# A nanobody against an OmpR family response regulator

A tryptophan stands in one helix of our target, its large ring set in a stretch rich in alanine, valine and leucine. The protein is a DNA-binding response regulator of the OmpR family from the Rhizobium/Agrobacterium group, and our sequence may cover just one domain.

The target: MRYQRSRVLKLPLAPTIVAIAKDSALLRSLAFALEAHGYLVKPFRSWKSAKDSTRGAFCVVLDDNLPAADKVAWLADREPGVGTVLLSEDDLELAGRDPGVIVLNKPLAGPDVVTALAILKARAT

The starting nanobody: EVQLVESGGGLVQAGGSLRLSCVASGITGGLNFVAWYRQPPGNERDWVATIVGPRIFYADSVKGRFTVSRDNAKNTLYLQMNSLEPEDTATYYCWDRDRGIWGQGTLVTVSS

Modelled complex:
Amino acid sequence: MRYQRSRVLKLPLAPTIVAIAKDSALLRSLAFALEAHGYLVKPFRSWKSAKDSTRGAFCVVLDDNLPAADKVAWLADREPGVGTVLLSEDDLELAGRDPGVIVLNKPLAGPDVVTALAILKARAT
Amino acid sequence: EVQLVESGGGLVQAGGSLRLSCVASGITGGLNFVAWYRQPPGNERDWVATIVGPRIFYADSVKGRFTVSRDNAKNTLYLQMNSLEPEDTATYYCWDRDRGIWGQGTLVTVSS
């Protein structure tokens, strides 16, 4: 795909990913990997700071290693219709009961998040 | 009509215990995403504890002292409050996120 077909890319809008994690190295790795696949990544260190940016985003990538208040606020206030890839050490019952949430176990393999985003995109149709 | 009614508040000395109840009436499907909040006099409403599915979360200020539980046979959310301190004085509210409703509150006063 030619560079000129986006603004930086082809479509007028690169799909936005809101990435939320306390770990800055994780945010940097996510941004690097996802931007290589044509996403625009907006990194945040808390749900509170990220929440308004999730309106209109394609997806949220959320690290489960956040303070409890942040996770509860995310569960309560997450934007309808915006899917979430949850990065966790555990199999969470939430993923089995919410088609908008895919749980990935750490440590992550390189394509894992991109694959999960593709699944969420397919479910949104 | 779906309603949440809290009870069990009152006056208690510091170091004491209280158990709050929140009875949900007119519901089907049980209590899945429910929480306790509190509003100290002259202050904003603060989060206390949440149950969502199998997961339970506590505010740092109450962790280890408060225990939230629910009994879906009775459609009741509980808050066991131990080792109470004067800063726990507040009106306590239950919240059902899925139904978008709050209870009317129950006042807890902790005296020194």
């Amino acid at each position: 795909m030619r560079y000129q077909r986006s603004r930086v890319l082809k479509l007028p809008l690169a799909p936005t990913i809101v990435a939320i994690a306390k770990d800055s190295a994780l945010l940097r790795s996510l941004a690097f990997a996802l931007e290589a696949h044509g996403y625009l990544v907006k990194p945040f260190r808390s749900w509170k700071s990220a929440k308004d940016s999730t309106r209109g985003a394609f997806c949220v990538v959320l690290d489960d290693n956040l303070p409890a208040a942040d996770k509860v606020a995310w569960l309560a206030d997450r934007e309808p219709g915006v899917g979430t890839v949850l990065l966790s050490e555990d199999d969470l019952e939430l993923a089995g009961r919410d088609p908008g949430v895919i749980v990935l176990n750490k440590p992550l393999a390189g394509p894992d998040v991109v694959t999960a985003l593709a699944i969420l995109k397919a479910r949104a149709t | 009509e779906v309603q949440l009614v809290e009870s069990g508040g009152g006056l208690v000395q510091a170091g004491g215990s209280l158990r709050l109840s929140c009875v949900a009436s007119g519901i089907t499907g049980g209590l899945n995403f429910v929480a306790w909040y509190r509003q100290p006099p002259g202050n904003e409403r603060d989060w206390v504890a949440t149950i969502v599915g199998p997961r339970i979360f506590y505010a740092d200020s109450v962790k280890g002292r408060f225990t939230v539980s629910r009994d879906n046979a009775k459609n009741t959310l509980y808050l066991q409050m131990n080792s109470l301190e004067p800063e726990d004085t507040a009106t306590y509210y239950c919240w059902d996120r899925d139904r978008g409703i709050w209870g009317q509150g129950t006042l807890v006063t902790v005296s020194s």

Every structure and outcome here was computed, with each effect judged by comparing predicted interfaces, and nothing was measured. Residues are numbered sequentially along each chain, without an antibody numbering scheme. Each design was built on the best so far, which I call the reference. We began with a nanobody that had no reliable pose on the target.

## Phenylalanine in place of Tyr58

The first design put phenylalanine in place of Tyr58 in the binder's CDR2, and the modelled interface deteriorated. This removed only a hydroxyl group. Neither version docked convincingly, so contacts could not explain the difference.

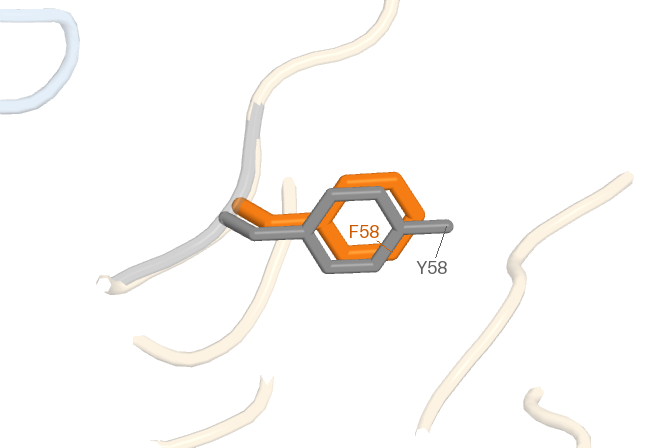
Phenylalanine in place of Tyr58, with no target residue near enough to draw; close-ups show old side chains in gray, new ones in orange and target residues in blue. These views use one predicted model apiece and draw its polar contacts as dashes; the text follows the consensus of the predictions, so the two can differ.

## Leucine in place of Phe33

Leucine in place of Phe33, in CDR1, was predicted to be damaging. The side chain became smaller and stayed hydrophobic, but with no settled pose we could not say why that mattered.

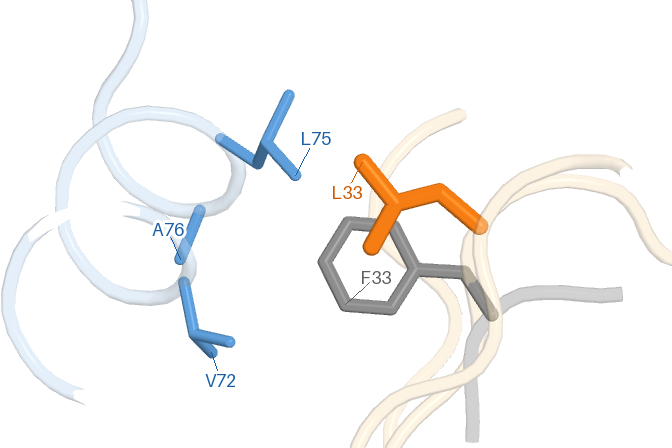
Leucine in place of Phe33, with target Val72, Leu75 and Ala76.

## Methionine in place of Phe33, isoleucine in place of Thr50

With methionine in place of Phe33 and isoleucine in place of Thr50 in CDR2, the modelled interface deteriorated. The placement remained uncertain, and neither replacement could be blamed individually.

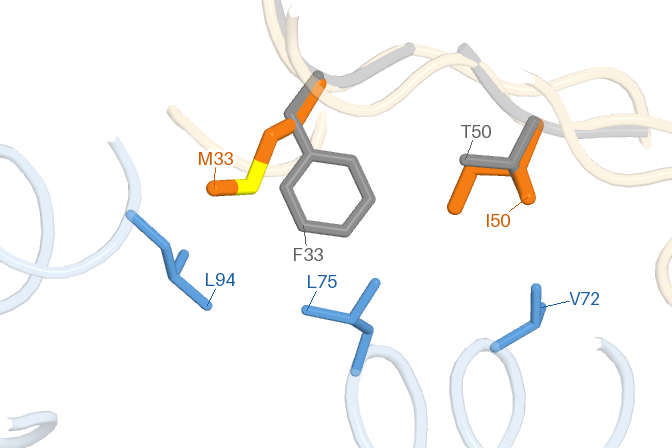
Methionine in place of Phe33 and isoleucine in place of Thr50, with the old binder laid onto the new pose beside target Val72, Leu75 and Leu94.

## Isoleucine in place of Val52, tyrosine in place of Arg97

Isoleucine in place of Val52 in CDR2, combined with tyrosine in place of the binder's Arg97 in CDR3, was predicted to be damaging. One added a little bulk and the other removed a positive charge, but there were still no dependable contacts to interpret.

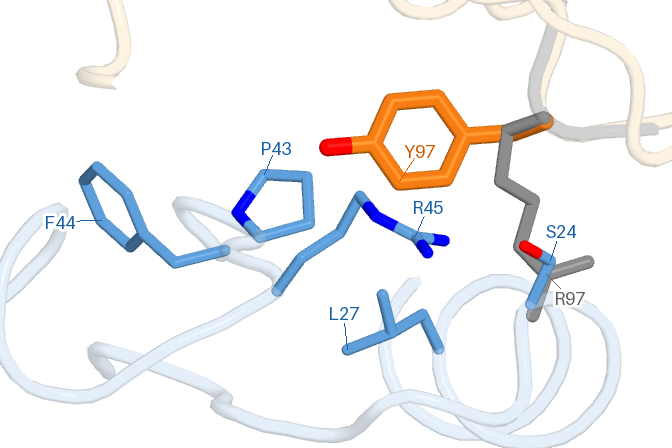
Tyrosine in place of binder Arg97, with the old binder laid onto the new pose beside target Ser24, Leu27, Pro43, Phe44 and Arg45.

## Lysine in place of Arg97

Lysine in place of the binder's Arg97 was predicted to be tolerated, with essentially no change. The charge was preserved, the pose stayed unresolved, and the starting nanobody remained the reference.

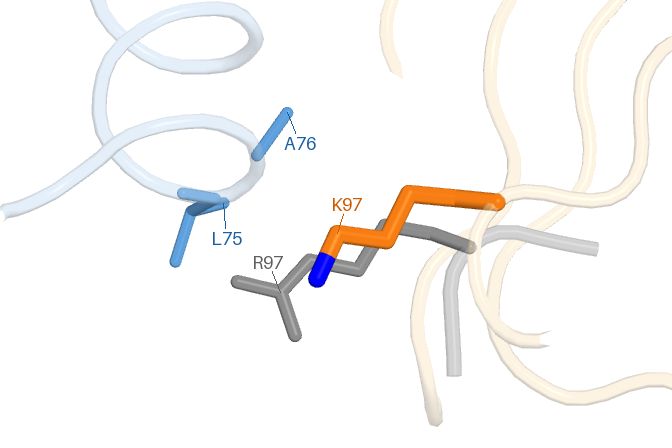
Lysine in place of binder Arg97, with target Leu75 and Ala76.

## Tryptophan in place of Val52, lysine in place of Arg97

With tryptophan in place of Val52 and lysine in place of the binder's Arg97, the modelled interface improved greatly. A credible pose now appeared. The binder's Trp52 nestled against target Trp74, the tryptophan we started with, and against Leu75, Leu86, Leu92, Leu94 and Val101. It also hydrogen-bonded to target Asp98, while the binder's Lys97 rested on target Ala76.

Since lysine alone had changed little, tryptophan probably drove the gain, though the pair may have cooperated. Its broad ring can cover a hydrophobic patch, and its ring NH can donate a hydrogen bond, which valine's side chain cannot. Both replacements entered the reference.

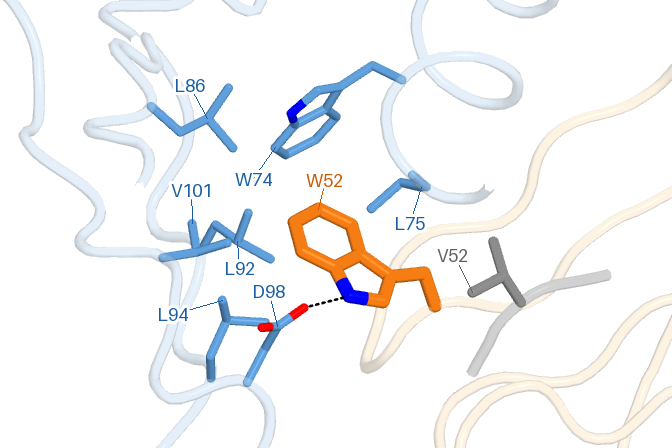
Tryptophan in place of Val52, with target Trp74, Leu75, Leu86, Leu92, Leu94, Asp98 and Val101.

## Leucine in place of Phe33, alongside Trp52 and Lys97

In this background, leucine in place of Phe33 was predicted to be advantageous. Both side chains touched target Leu75, but the binder's Pro54 now reached target Leu94, and its Arg55 no longer lay close to the like charge of target Lys71. Perhaps the smaller residue let CDR2 settle differently.

We kept the leucine. Notice that the same replacement had hurt the undocked nanobody: its value depended on context.

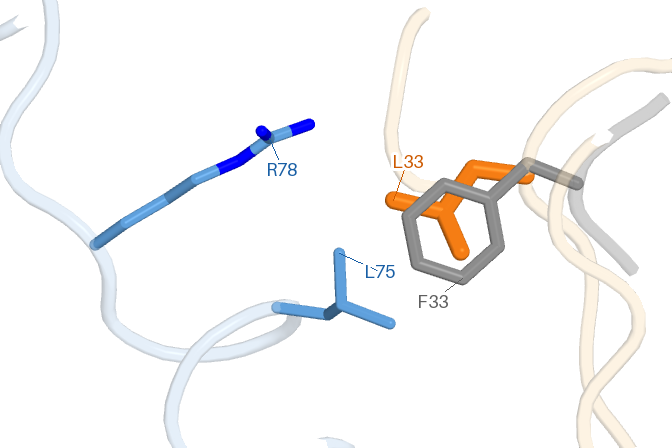
Leucine in place of Phe33, with target Leu75 and Arg78.

## Aspartate in place of Lys97

Aspartate in place of the binder's Lys97 was predicted to be severely damaging. Lysine had lain against target Ala76, whereas this design had no reliable pose. A short, negative side chain may have been a poor substitute for lysine's long hydrocarbon stem and positive tip.

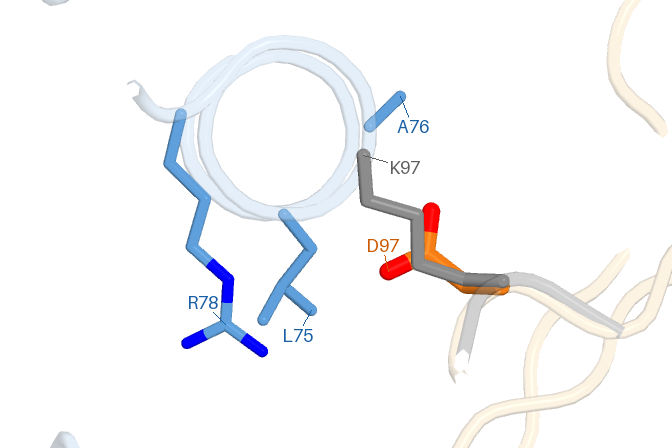
Aspartate in place of Lys97, laid onto the earlier pose beside target Leu75, Ala76 and Arg78.

## Glutamate in place of Asn32, methionine in place of Trp95

The modelled interface deteriorated sharply with glutamate in place of Asn32 in CDR1 and methionine in place of Trp95 in CDR3. Asn32 had leaned on the target's Arg97 and hydrogen-bonded to its backbone, and Trp95 had covered target Ala76. The pose became uncertain, and either replacement could have been responsible.

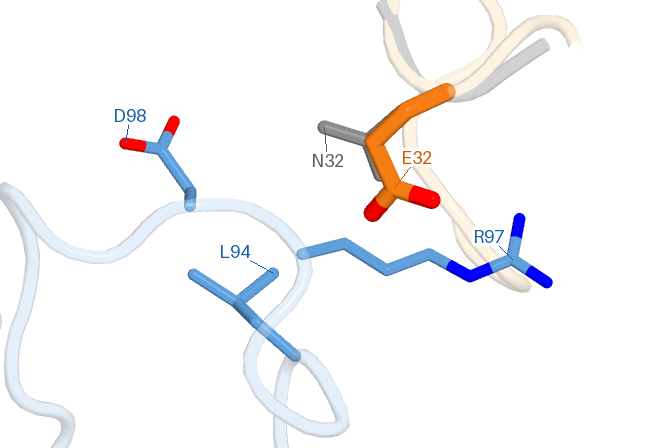
Glutamate in place of Asn32, laid onto the earlier pose beside target Leu94, Arg97 and Asp98.

## Tyrosine in place of Arg55

Tyrosine in place of Arg55, in CDR2, was predicted to be highly damaging. The arginine had hydrogen-bonded to the backbone of target Leu92, and with tyrosine the binder no longer docked convincingly. A rigid, neutral ring presumably could not reproduce the reach and charge of arginine.

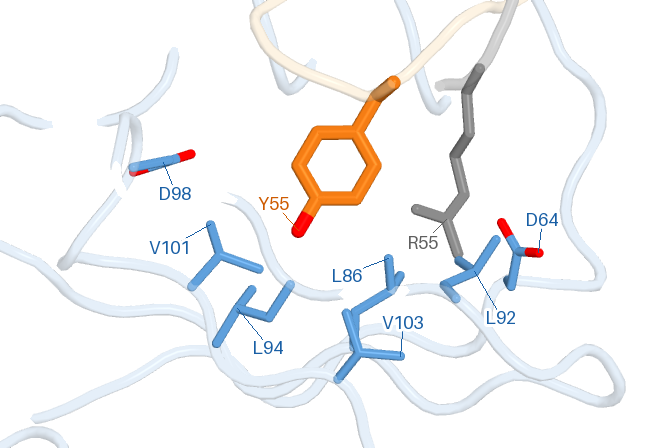
Tyrosine in place of Arg55, with target Asp64, Leu86, Leu92, Leu94, Asp98, Val101 and Val103.

## Methionine in place of Lys97

When we had methionine in place of the binder's Lys97, the modelled interface deteriorated. Methionine kept the contact with target Ala76 and added Leu75, so packing did not explain the loss. Together with the aspartate result, this suggested that length helped preserve the pose and a positive tip added something more.

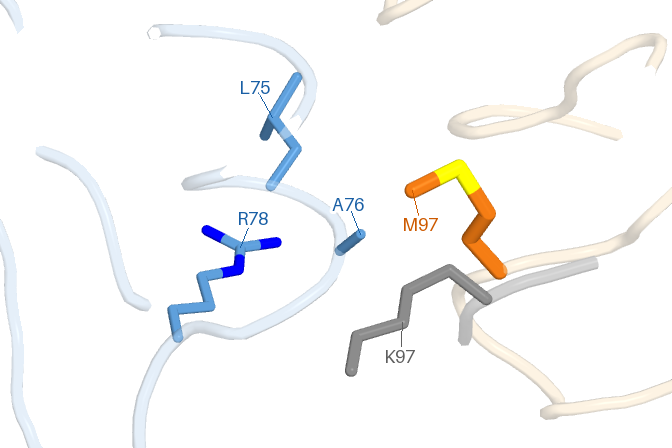
Methionine in place of Lys97, with target Leu75, Ala76 and Arg78.

## Serine in place of Asn32, asparagine in place of Arg55

Serine in place of Asn32 with asparagine in place of Arg55 was predicted to be very damaging. Serine only grazed the target's Arg97, and asparagine merely brushed target Leu92 and Leu94. Both hydrogen bonds to the target backbone disappeared, plausibly because the shorter side chains fell short.

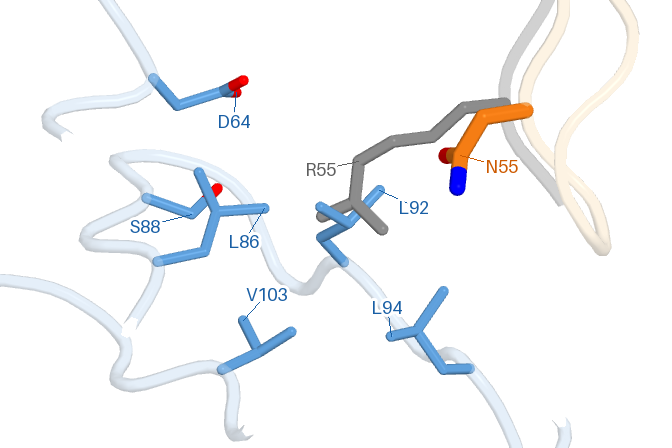
Asparagine in place of Arg55, with target Asp64, Leu86, Ser88, Leu92, Leu94 and Val103.

## Aspartate in place of Asn32, histidine in place of Arg55

With aspartate in place of Asn32 and histidine in place of Arg55, the modelled interface deteriorated steeply. The binder lost its defined pose, and with it the bonds to the backbone of target Arg97 and Leu92. Aspartate lacks asparagine's side-chain donor, and histidine is shorter than arginine and mostly neutral, so both were suspects.

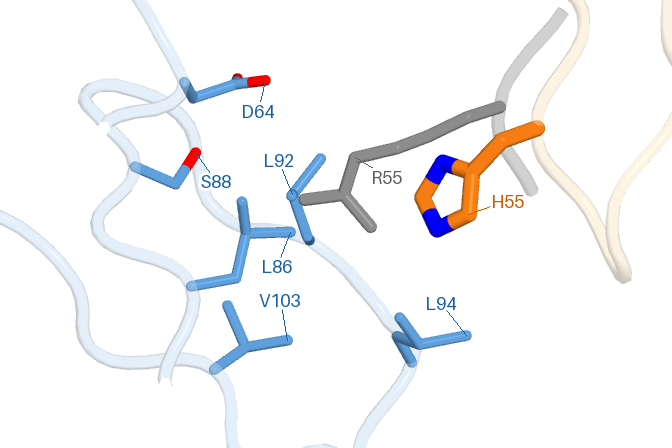
Histidine in place of Arg55, with target Asp64, Leu86, Ser88, Leu92, Leu94 and Val103.

## Tyrosine in place of Asn32

Tyrosine in place of Asn32 improved the modelled interface. The ring lay against target Arg97 and Asp98. Asparagine's hydrogen bond was gone, but the backbone of the binder's Gly29 now bonded to target Arg97, and Trp52 picked up contact with target Leu92.

Meanwhile the binder's Pro54 left target Leu94, and its Arg55 came near target Lys71 again. The broader packing of an aromatic ring apparently outweighed those changes, and this design became the reference.

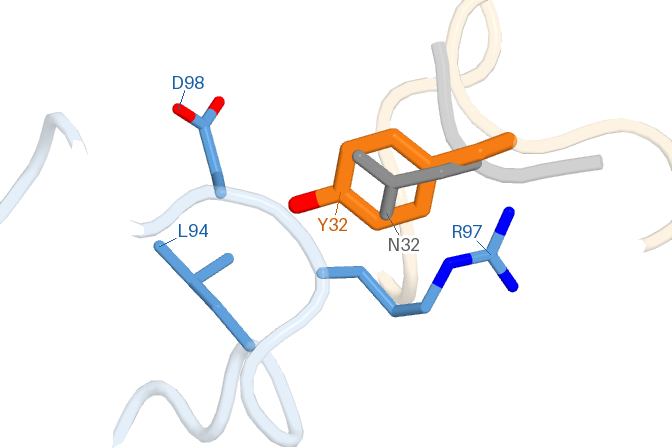
Tyrosine in place of Asn32, with target Leu94, Arg97 and Asp98.

## Isoleucine in place of Arg55, valine in place of Trp95

Isoleucine in place of Arg55 together with valine in place of Trp95 was predicted to be strongly damaging, and no trustworthy pose remained. In the reference, Arg55 now formed salt bridges with target Asp64 and Asp90, hydrogen-bonded to Ser88 and lay along Leu92. Isoleucine could supply none of those polar interactions. Valine also offered less surface than Trp95 had laid on target Ala76, so the blame could not be divided.

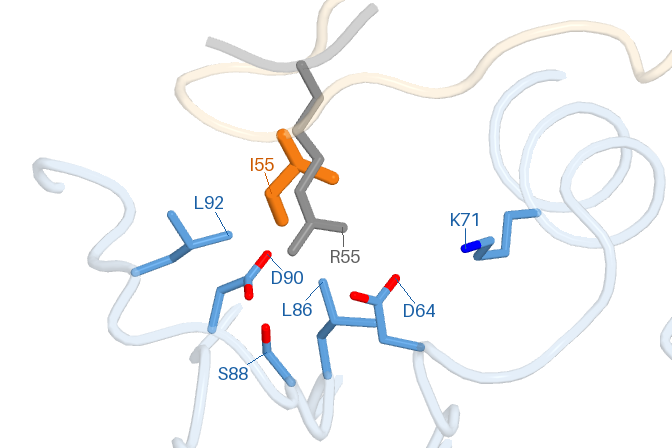
Isoleucine in place of Arg55, with target Asp64, Lys71, Leu86, Ser88, Asp90 and Leu92.

## Asparagine in place of Phe57

Asparagine in place of Phe57, in CDR2, made the modelled interface deteriorate drastically. The ring had sat on Ala68 and Val72 of the target's helix, and without it the placement became unreliable. A small polar amide was probably ill suited to that nonpolar surface.

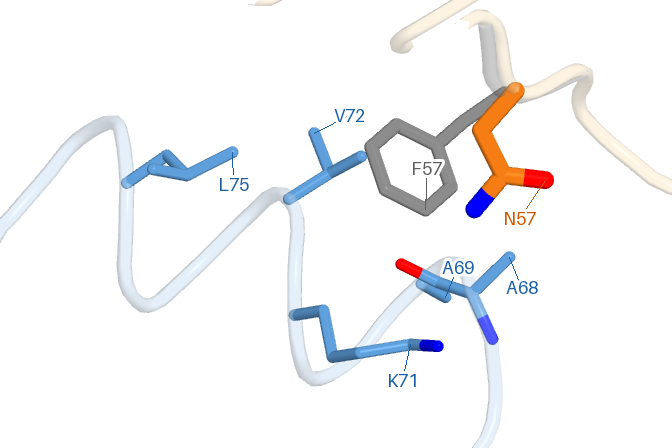
Asparagine in place of Phe57, laid onto the earlier pose beside target Ala68, Ala69, Lys71, Val72 and Leu75.

## Tyrosine in place of Trp95

Tyrosine in place of Trp95 was predicted to be damaging. Tryptophan had reached target Ala76, but tyrosine made no consistent contact, and a new one between the binder's Phe57 and target Lys71 did not compensate. Being aromatic was apparently insufficient without the larger ring.

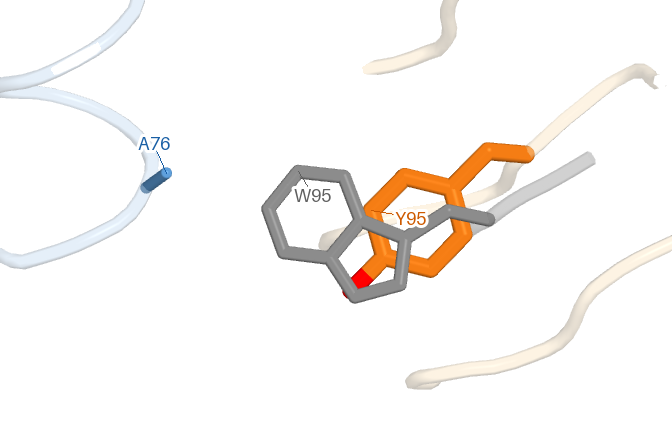
Tyrosine in place of Trp95, with target Ala76.

## What this target wants

The best design carried tyrosine in place of Asn32, leucine in place of Phe33, tryptophan in place of Val52 and lysine in place of Arg97. Its modelled interface was confident and greatly improved over the start.

Its sequence: EVQLVESGGGLVQAGGSLRLSCVASGITGGLYLVAWYRQPPGNERDWVATIWGPRIFYADSVKGRFTVSRDNAKNTLYLQMNSLEPEDTATYYCWDKDRGIWGQGTLVTVSS

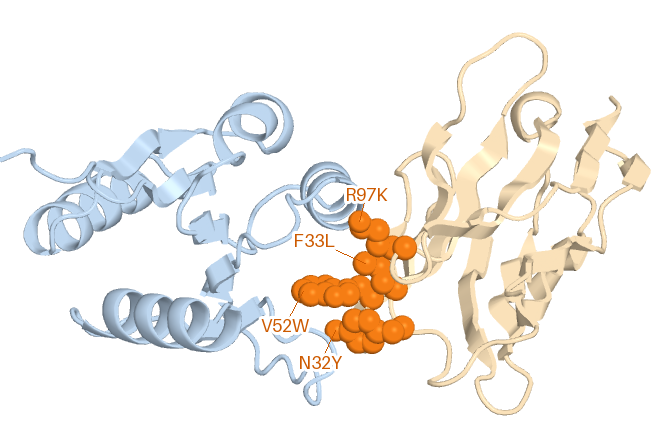
The final complex, with the target in pale blue, the binder in pale orange and the side chains that differ from the start as orange spheres.

Above all, the predictions favored tryptophan at binder position 52, against the hydrophobic patch around target Trp74 and bonded to Asp98. They favored arginine at 55, facing target Asp64 and Asp90 despite the nearby Lys71, and tyrosine at 32, against target Arg97 and Asp98.

Along the target's helix, they favored nonpolar cover: Phe57 on Ala68 and Val72, Leu33 on Leu75, and Trp95 on Ala76. The binder's framework Trp47 and its Thr50 also rested on this helix, though neither was tested alone. Position 97 suited a long, positive lysine, which in the final model both touched target Ala76 and hydrogen-bonded to its backbone.

The predictions argued against an acidic or neutral side chain at 97, a small polar one at 57 and a smaller ring at 95. Every design that gave up Arg55 fared much worse, as did those with serine or an acid at 32, although only tyrosine at 55 was tested on its own.